The target is the Helicobacter ferrous iron transporter FeoA-like domain-containing protein.

Target sequence: MTINSLKDGEYGVIARIDANEKMRERLFSFGLVKSSHIKRVKSSLGGSTILVEIDRSCVALRAEEAESIIIQKG

Starting nanobody, numbered sequentially along the chain: EVQLLESGGGLVQAGDSLRLSCAASGRTSSIGTTGWFRQAPGKEREFVAAILLRLGLAYYADSVKGRFTISRDNAKNTVYLQMNSLKPEDTAIYYCAAEVGDEYVMSLRADEYDYWGQGTQVTVSS

Here is the predicted structure of the unmutated complex.
């Protein structure tokens, strides 16, 4: 499942990232790696951007980035 | 260089509302995130709320979620904190802070913020 399967306030653990190298490197720079705890906070109006909480930061992800992040619901 | 000026603090009773303002001047285009922190006497500075200025997406500490709303006014380079249903435990000095950098990432930690205002006192009596 992906972050899109979560409701606001729910969290998961990243199992893998199914993205090309460029997108994976960008996500890694935000701290989005296997075993990271990620919490869905809210989405923009229209759903194009999703705010997630990771460790001690919040990151705004584009929808295509969020779809590439495979999680196990916690 | 960025300068932040808070205003709107004061003494109110429990249940009242206050609106804080944080006006930014200087190189404001470099700011990705503006946030509010607060510090009660004898306690560590704690995160209250922050907003990604470009995207308008906000994040709130659990203790204020549903009562406080952070917003921005692009024309005035100003961020607001609307504080409703105030409680005595909200009593603190409130600081505005700005983080230079990425428009997509906000820190929840005070030590990651680059610029700070002087603080404004909010006192909520019971």
């Amino acid at each position: 499942m992906t972050i899109n399967s979560l409701k606001d306030g729910e969290y998961g653990v990243i199992a893998r990232i199914d993205a090309n190298e460029k997108m994976r490197e960008r996500l890694f720079s935000f701290g989005l790696v296997k075993s990271s705890h990620i919490k869905r906070v809210k989405s923009s109006l229209g759903g194009s951007t999703i705010l997630v909480e990771i460790d001690r930061s919040c990151v705004a992800l584009r929808a295509e980035e969020a779809e590439s992040i495979i999680i196990q619901k916690g | 260089e960025v300068q932040l000026l808070e205003s709107g603090g004061g003494l109110v009773q429990a249940g009242d509302s206050l609106r804080l303002s944080c006006a930014a001047s200087g190189r404001t285009s470099s700011i990705g995130t503006t946030g509010w922190f607060r510090q009660a006497p004898g306690k560590e500075r704690e995160f209250v709320a922050a907003i990604l200025l470009r995207l308008g997406l906000a994040y709130y500490a659990d203790s204020v979620k549903g009562r406080f709303t952070i917003s921005r006014d692009n024309a005035k380079n100003t961020v607001y904190l609307q504080m409703n249903s105030l409680k005595p435990e909200d009593t603190a000095i409130y600081y505005c802070a700005a983080e230079v950098g990425d428009e997509y990432v906000m820190s929840l930690r005070a030590d990651e913020y680059d610029y700070w205002g002087q603080g404004t006192q909010v006192t909520v009596s019971s």

All structures and binding outcomes here are computed predictions rather than measurements.

We begin with R109N, in the binder's CDR3, and predicted binding holds. The arginine lies against target R56, which the shorter asparagine only grazes. That contact between like-charged residues seems to contribute little. The starting design remains the current lead.

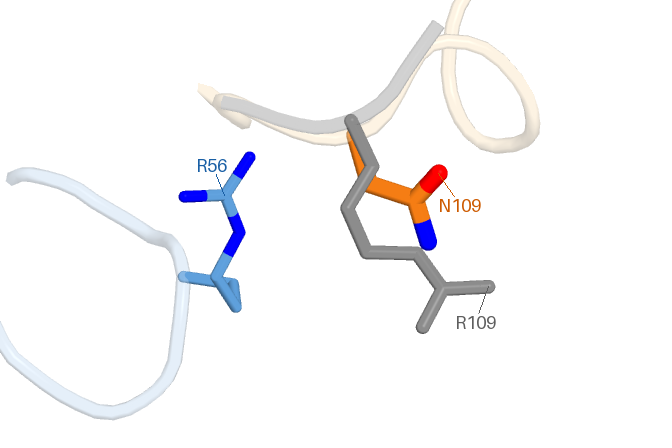
R109N beside target R56, with the old side chain in gray, the new one in orange and target residues in blue. Only one of the repeated predictions is pictured each time, with dashes for its possible hydrogen bonds; a bond that most other predictions lack is treated as absent in the text.

For L57K, in CDR2, the predicted call is reduced binding. The leucine rests against target S44 and L51, whereas the mutant cannot be placed reliably. A charged amine probably suits this partly hydrophobic patch poorly, and the leucine stays.

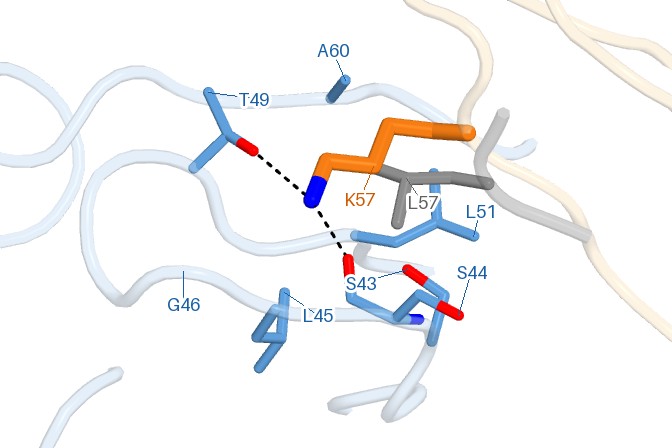
L57K with target residues including S44, L45, T49 and L51.

Together, L52M, L55M, Y59R and M106N appear to compromise predicted binding. In the current lead, the two CDR2 leucines only skim the target near A60. Binder Y59 hydrogen-bonds to target E53 and touches V41 and C58, while binder M106 pairs backbone to backbone with target C58. The mutant has no dependable pose, and we cannot assign the loss to any one mutation. None is kept.

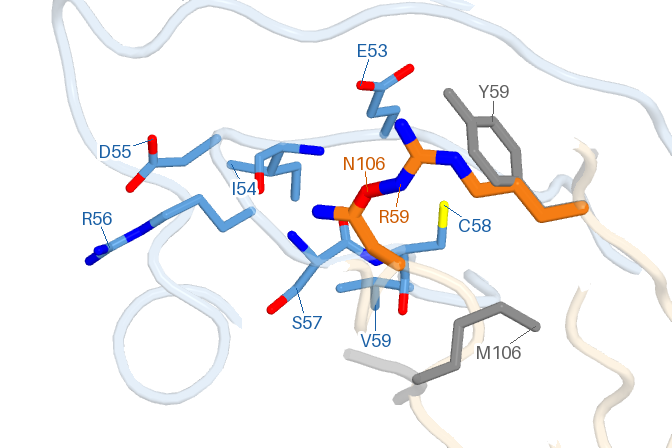
Y59R and M106N laid onto the earlier pose, near target E53 through V59.

Next is L108Y, in CDR3, and predicted binding worsens. The leucine contacts target E53, R56, S57 and C58, and its backbone hydrogen-bonds to that of R56. With tyrosine the pose is uncertain. A large, rigid ring may be hard to fit so close to the target strand.

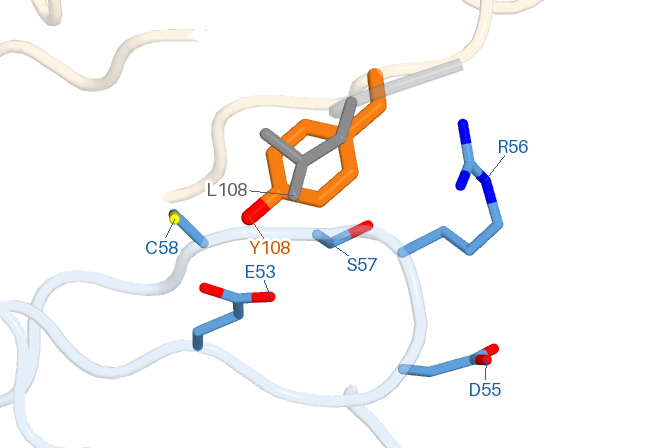
L108Y with target E53 and D55 through C58.

At the same position, L108P is also predicted to reduce binding, again without a trustworthy pose. Proline lacks an amide hydrogen and restricts the backbone, either of which could disturb the pairing with target R56. The current lead is unchanged.

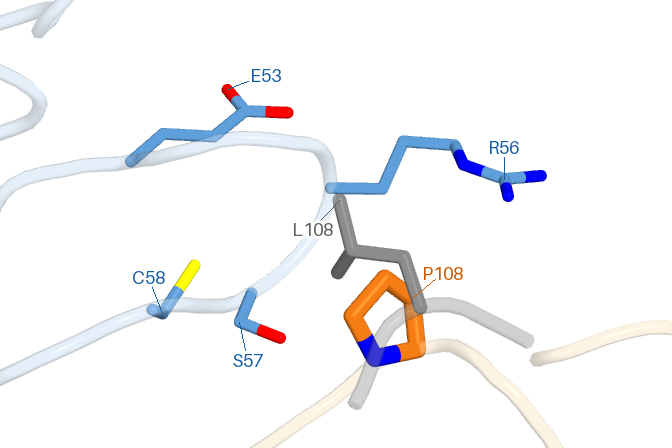
L108P with target E53, R56, S57 and C58.

The CDR3 mutation D102I appears to weaken binding in the model. The aspartate only brushes target F30, and the mutant settles into no clear position. That slight contact does not explain the loss, but offering the ring a hydrophobic neighbor brings no benefit. The aspartate stays.

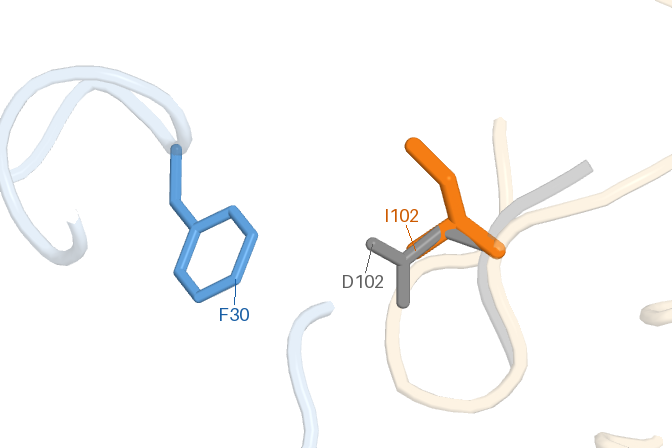
D102I beside target F30.

Turning to L52V in CDR2, we find that predicted binding worsens. The leucine makes only glancing contact with target L51 and A60, yet shortening and branching it leaves the pose unresolved. Its particular shape may support the binder's own loops, so it is retained.

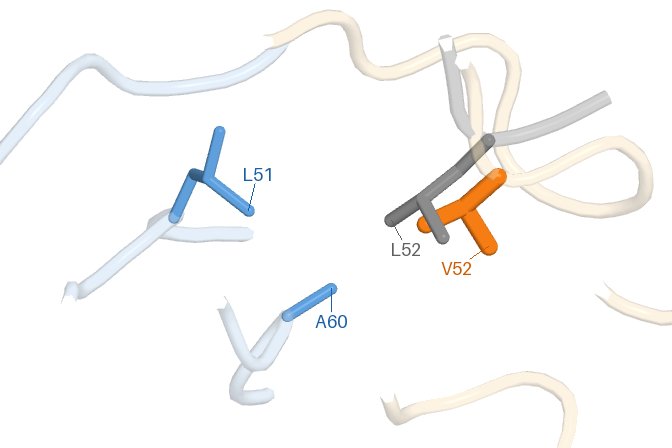
L52V near target L51 and A60.

For Y59F, the prediction is essentially no change in binding. Phenylalanine keeps the ring but lacks the hydroxyl that can hydrogen-bond to target E53. This suggests that the ring matters more than the hydroxyl, although the mutant's pose is too uncertain to confirm it. The current lead keeps tyrosine.

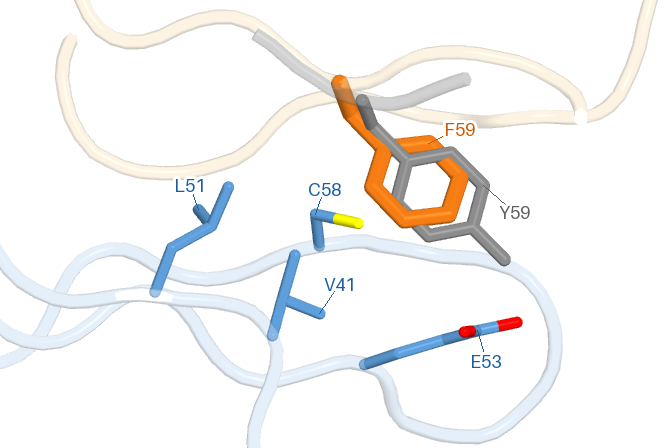
Y59F with target V41, L51, E53 and C58.

The CDR3 combination Y104Q, M106I, L108G and D111S appears to boost predicted binding. Binder Y104 lies against target A60 and pairs with its backbone. Glutamine preserves the pairing, adds a further bond to that backbone, touches target F30 and hydrogen-bonds to R26 and E65 on the target's helices. Its amide can both donate and accept, which suits these oppositely charged partners.

Binder I106 and G108 give up the earlier side-chain packing but retain the backbone bonds to target C58 and R56, so the leucine at 108 is dispensable in this setting. Position 111 has no steady contact before or after. Elsewhere, binder R109 gains a salt bridge and a hydrogen bond to target D55, binder L57 meets target L45, and binder Y59 leaves target V41. No single mutation can take the credit, and all four pass into the new current lead.

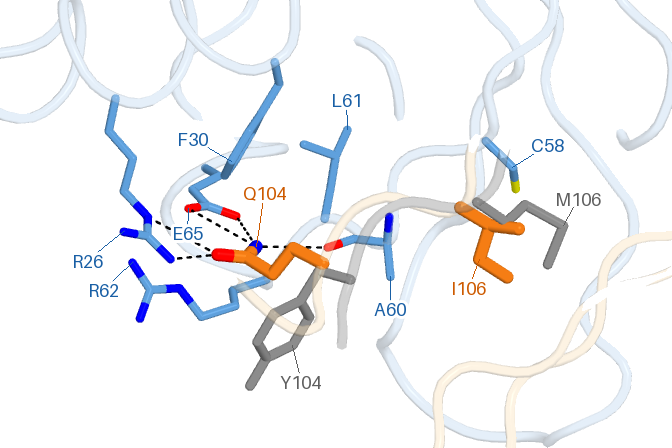
Y104Q and M106I with target residues including R26, F30, C58, A60 and E65.

With Y59D, predicted binding worsens sharply. The tyrosine hydrogen-bonds to target E53 and lies along S57 and C58, while the mutant has no reliable pose. Aspartate removes the ring and brings a negative charge toward a glutamate, which may explain why it fares so much worse than phenylalanine did. It is dropped.

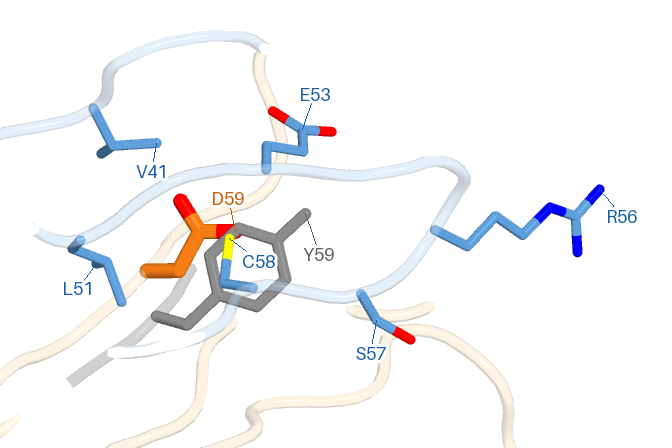
Y59D with target residues including E53, S57 and C58.

For L57Y, the predicted call is enhanced binding. In the current lead, the leucine leans on target L45. Tyrosine keeps that contact, extends to target T49 and L51, and hydrogen-bonds to T49. Unlike lysine, it offers a broad nonpolar face with an uncharged polar tip, a plausible match for leucines beside a threonine. This mutant becomes the current lead.

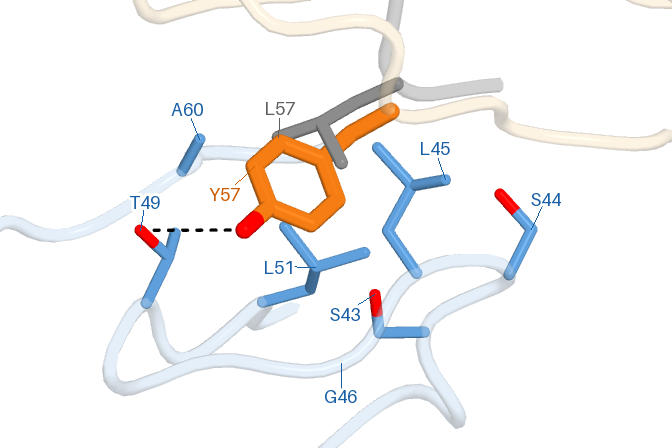
L57Y with target residues including L45, T49 and L51.

Combining L55F, I106Y, S107V and R109Q appears to compromise predicted binding severely. The pose shifts. Binder F55, where leucine hardly reached the target, spreads over target K42 through S44, T49, L51 and A60. Binder Y106 meets target F30, S57 and V59, and the backbone bond to target C58 passes from position 106 to V107, previously a serine with little contact.

Meanwhile, binder Q109 loses the arginine's hold on target D55, and binder Y57 trades target L45 and T49 for V41 and E53. The new contacts apparently fail to compensate for the displaced ones, though we cannot single out a cause. The set is discarded.

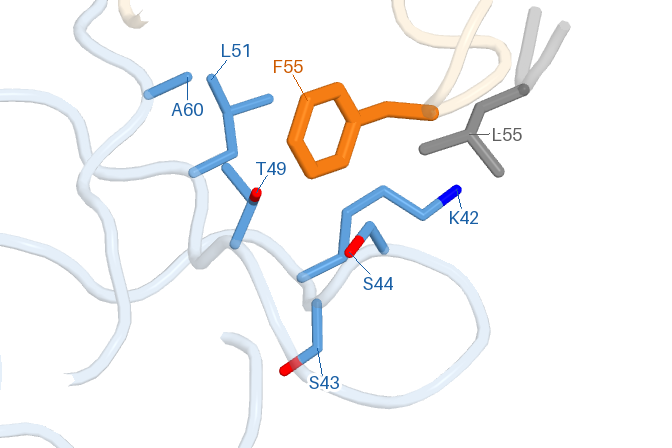
L55F with the old binder laid onto the new pose, near target K42 through S44, T49, L51 and A60.

Now consider L52M alone: predicted binding falls steeply. Methionine sits more fully against target A60 than leucine does, while binder R109 loses its contact with target R56. These small changes hardly account for so large a drop. As with valine, the shape of leucine may be what is missed, and it stays.

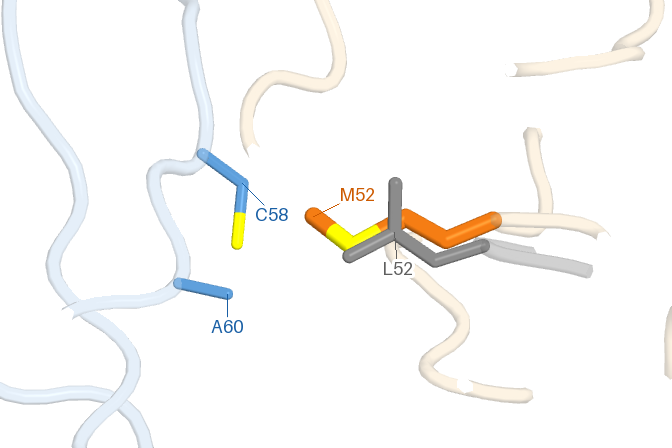
L52M near target C58 and A60.

For G32K, in CDR1, the prediction is stronger binding. Neither residue makes steady contact with the target, so the contacts offer no explanation. Replacing glycine might restrict the loop's flexibility, but that is conjecture. The mutation joins the current lead.

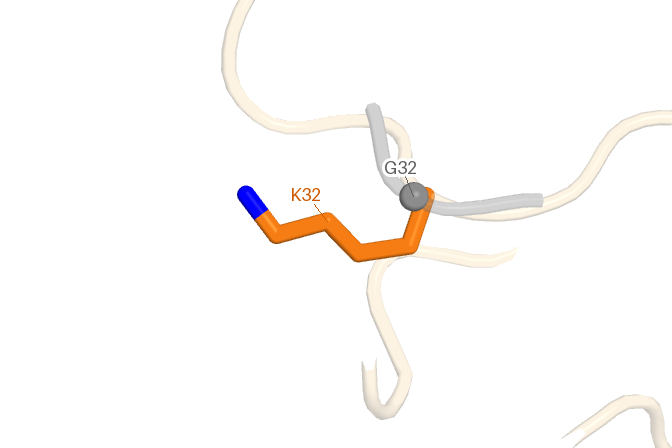
G32K, with no target residue close enough to be drawn.

The mutation I106F appears to weaken predicted binding greatly. Phenylalanine retains the backbone bond to target C58 and adds side-chain contact with it, so no lost contact explains the result. An aromatic ring may fit awkwardly along the paired strands, which would also be consistent with the mutant containing I106Y. Isoleucine is kept.

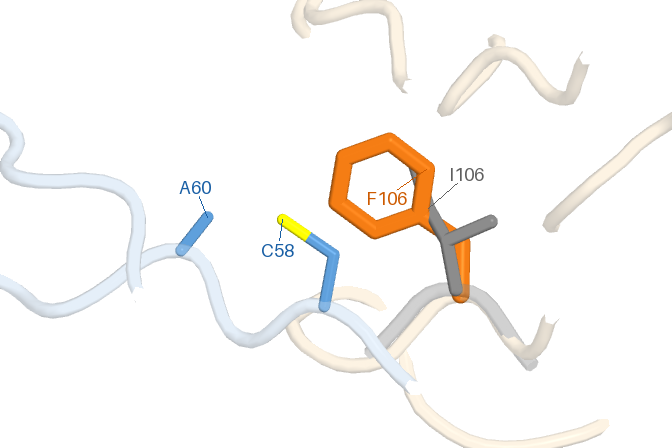
I106F near target C58 and A60.

With L55N, Y57Q, Y59F and R109K together, predicted binding worsens greatly, and the pose is indeterminate. Binder L55 only grazes target L45 and A60, but the other positions are well engaged. Glutamine removes the Y57 ring from the target patch around T49, phenylalanine cannot hydrogen-bond to target E53, and lysine may not reproduce the arginine's bonds to target D55. Since Y59F alone was about neutral in an earlier design, the other mutations or their combination are the likelier cause. None is carried forward.

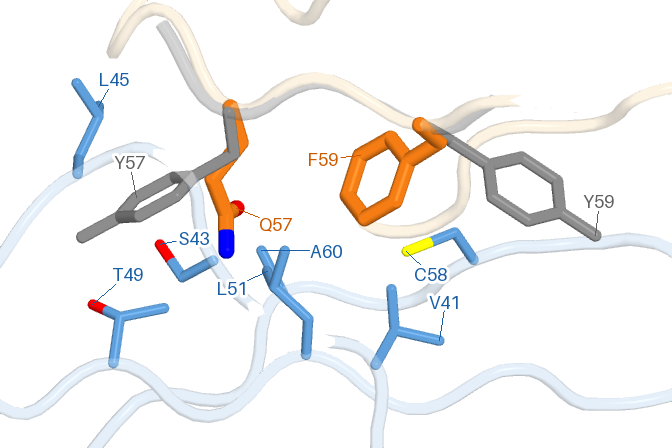
Y57Q and Y59F laid onto the earlier pose, near target residues including L45, T49, L51 and C58.

The best design overall carries G32K, L57Y, Y104Q, M106I, L108G and D111S. It is predicted to bind far better than the start, with a confidently modelled interface.

Final sequence: EVQLLESGGGLVQAGDSLRLSCAASGRTSSIKTTGWFRQAPGKEREFVAAILLRLGYAYYADSVKGRFTISRDNAKNTVYLQMNSLKPEDTAIYYCAAEVGDEQVISGRASEYDYWGQGTQVTVSS

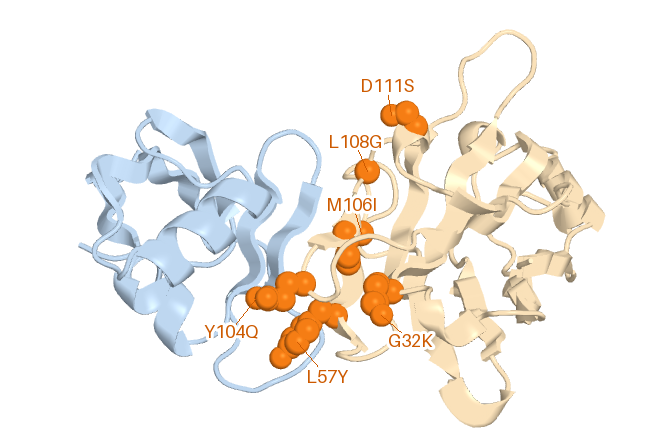
The final complex, with the target in pale blue, the binder in pale orange and side chains that differ from the start as orange spheres.

The predictions favor a CDR3 that pairs with the target backbone at A60, C58 and R56 through binder positions 104, 106 and 108. The favored set, tested only together, is a hydrogen-bonding glutamine at 104 facing target R26 and E65, isoleucine at 106 and glycine at 108. Around it, binder V105 supplies a nonpolar contact with target F30 and V59, while binder D102 and R109 form salt bridges with target R26 and D55, respectively.

In CDR2, the predictions favor tyrosine at 57, covering target S43, L45, T49 and L51, and an aromatic ring at 59, where tyrosine also bonds to target E53. They prefer leucine at 52 and lysine at CDR1 position 32, for reasons the contacts do not reveal. They argue against lysine at binder position 57, aspartate at 59, valine or methionine at 52, isoleucine at 102, an aromatic ring at 106, and tyrosine or proline at 108.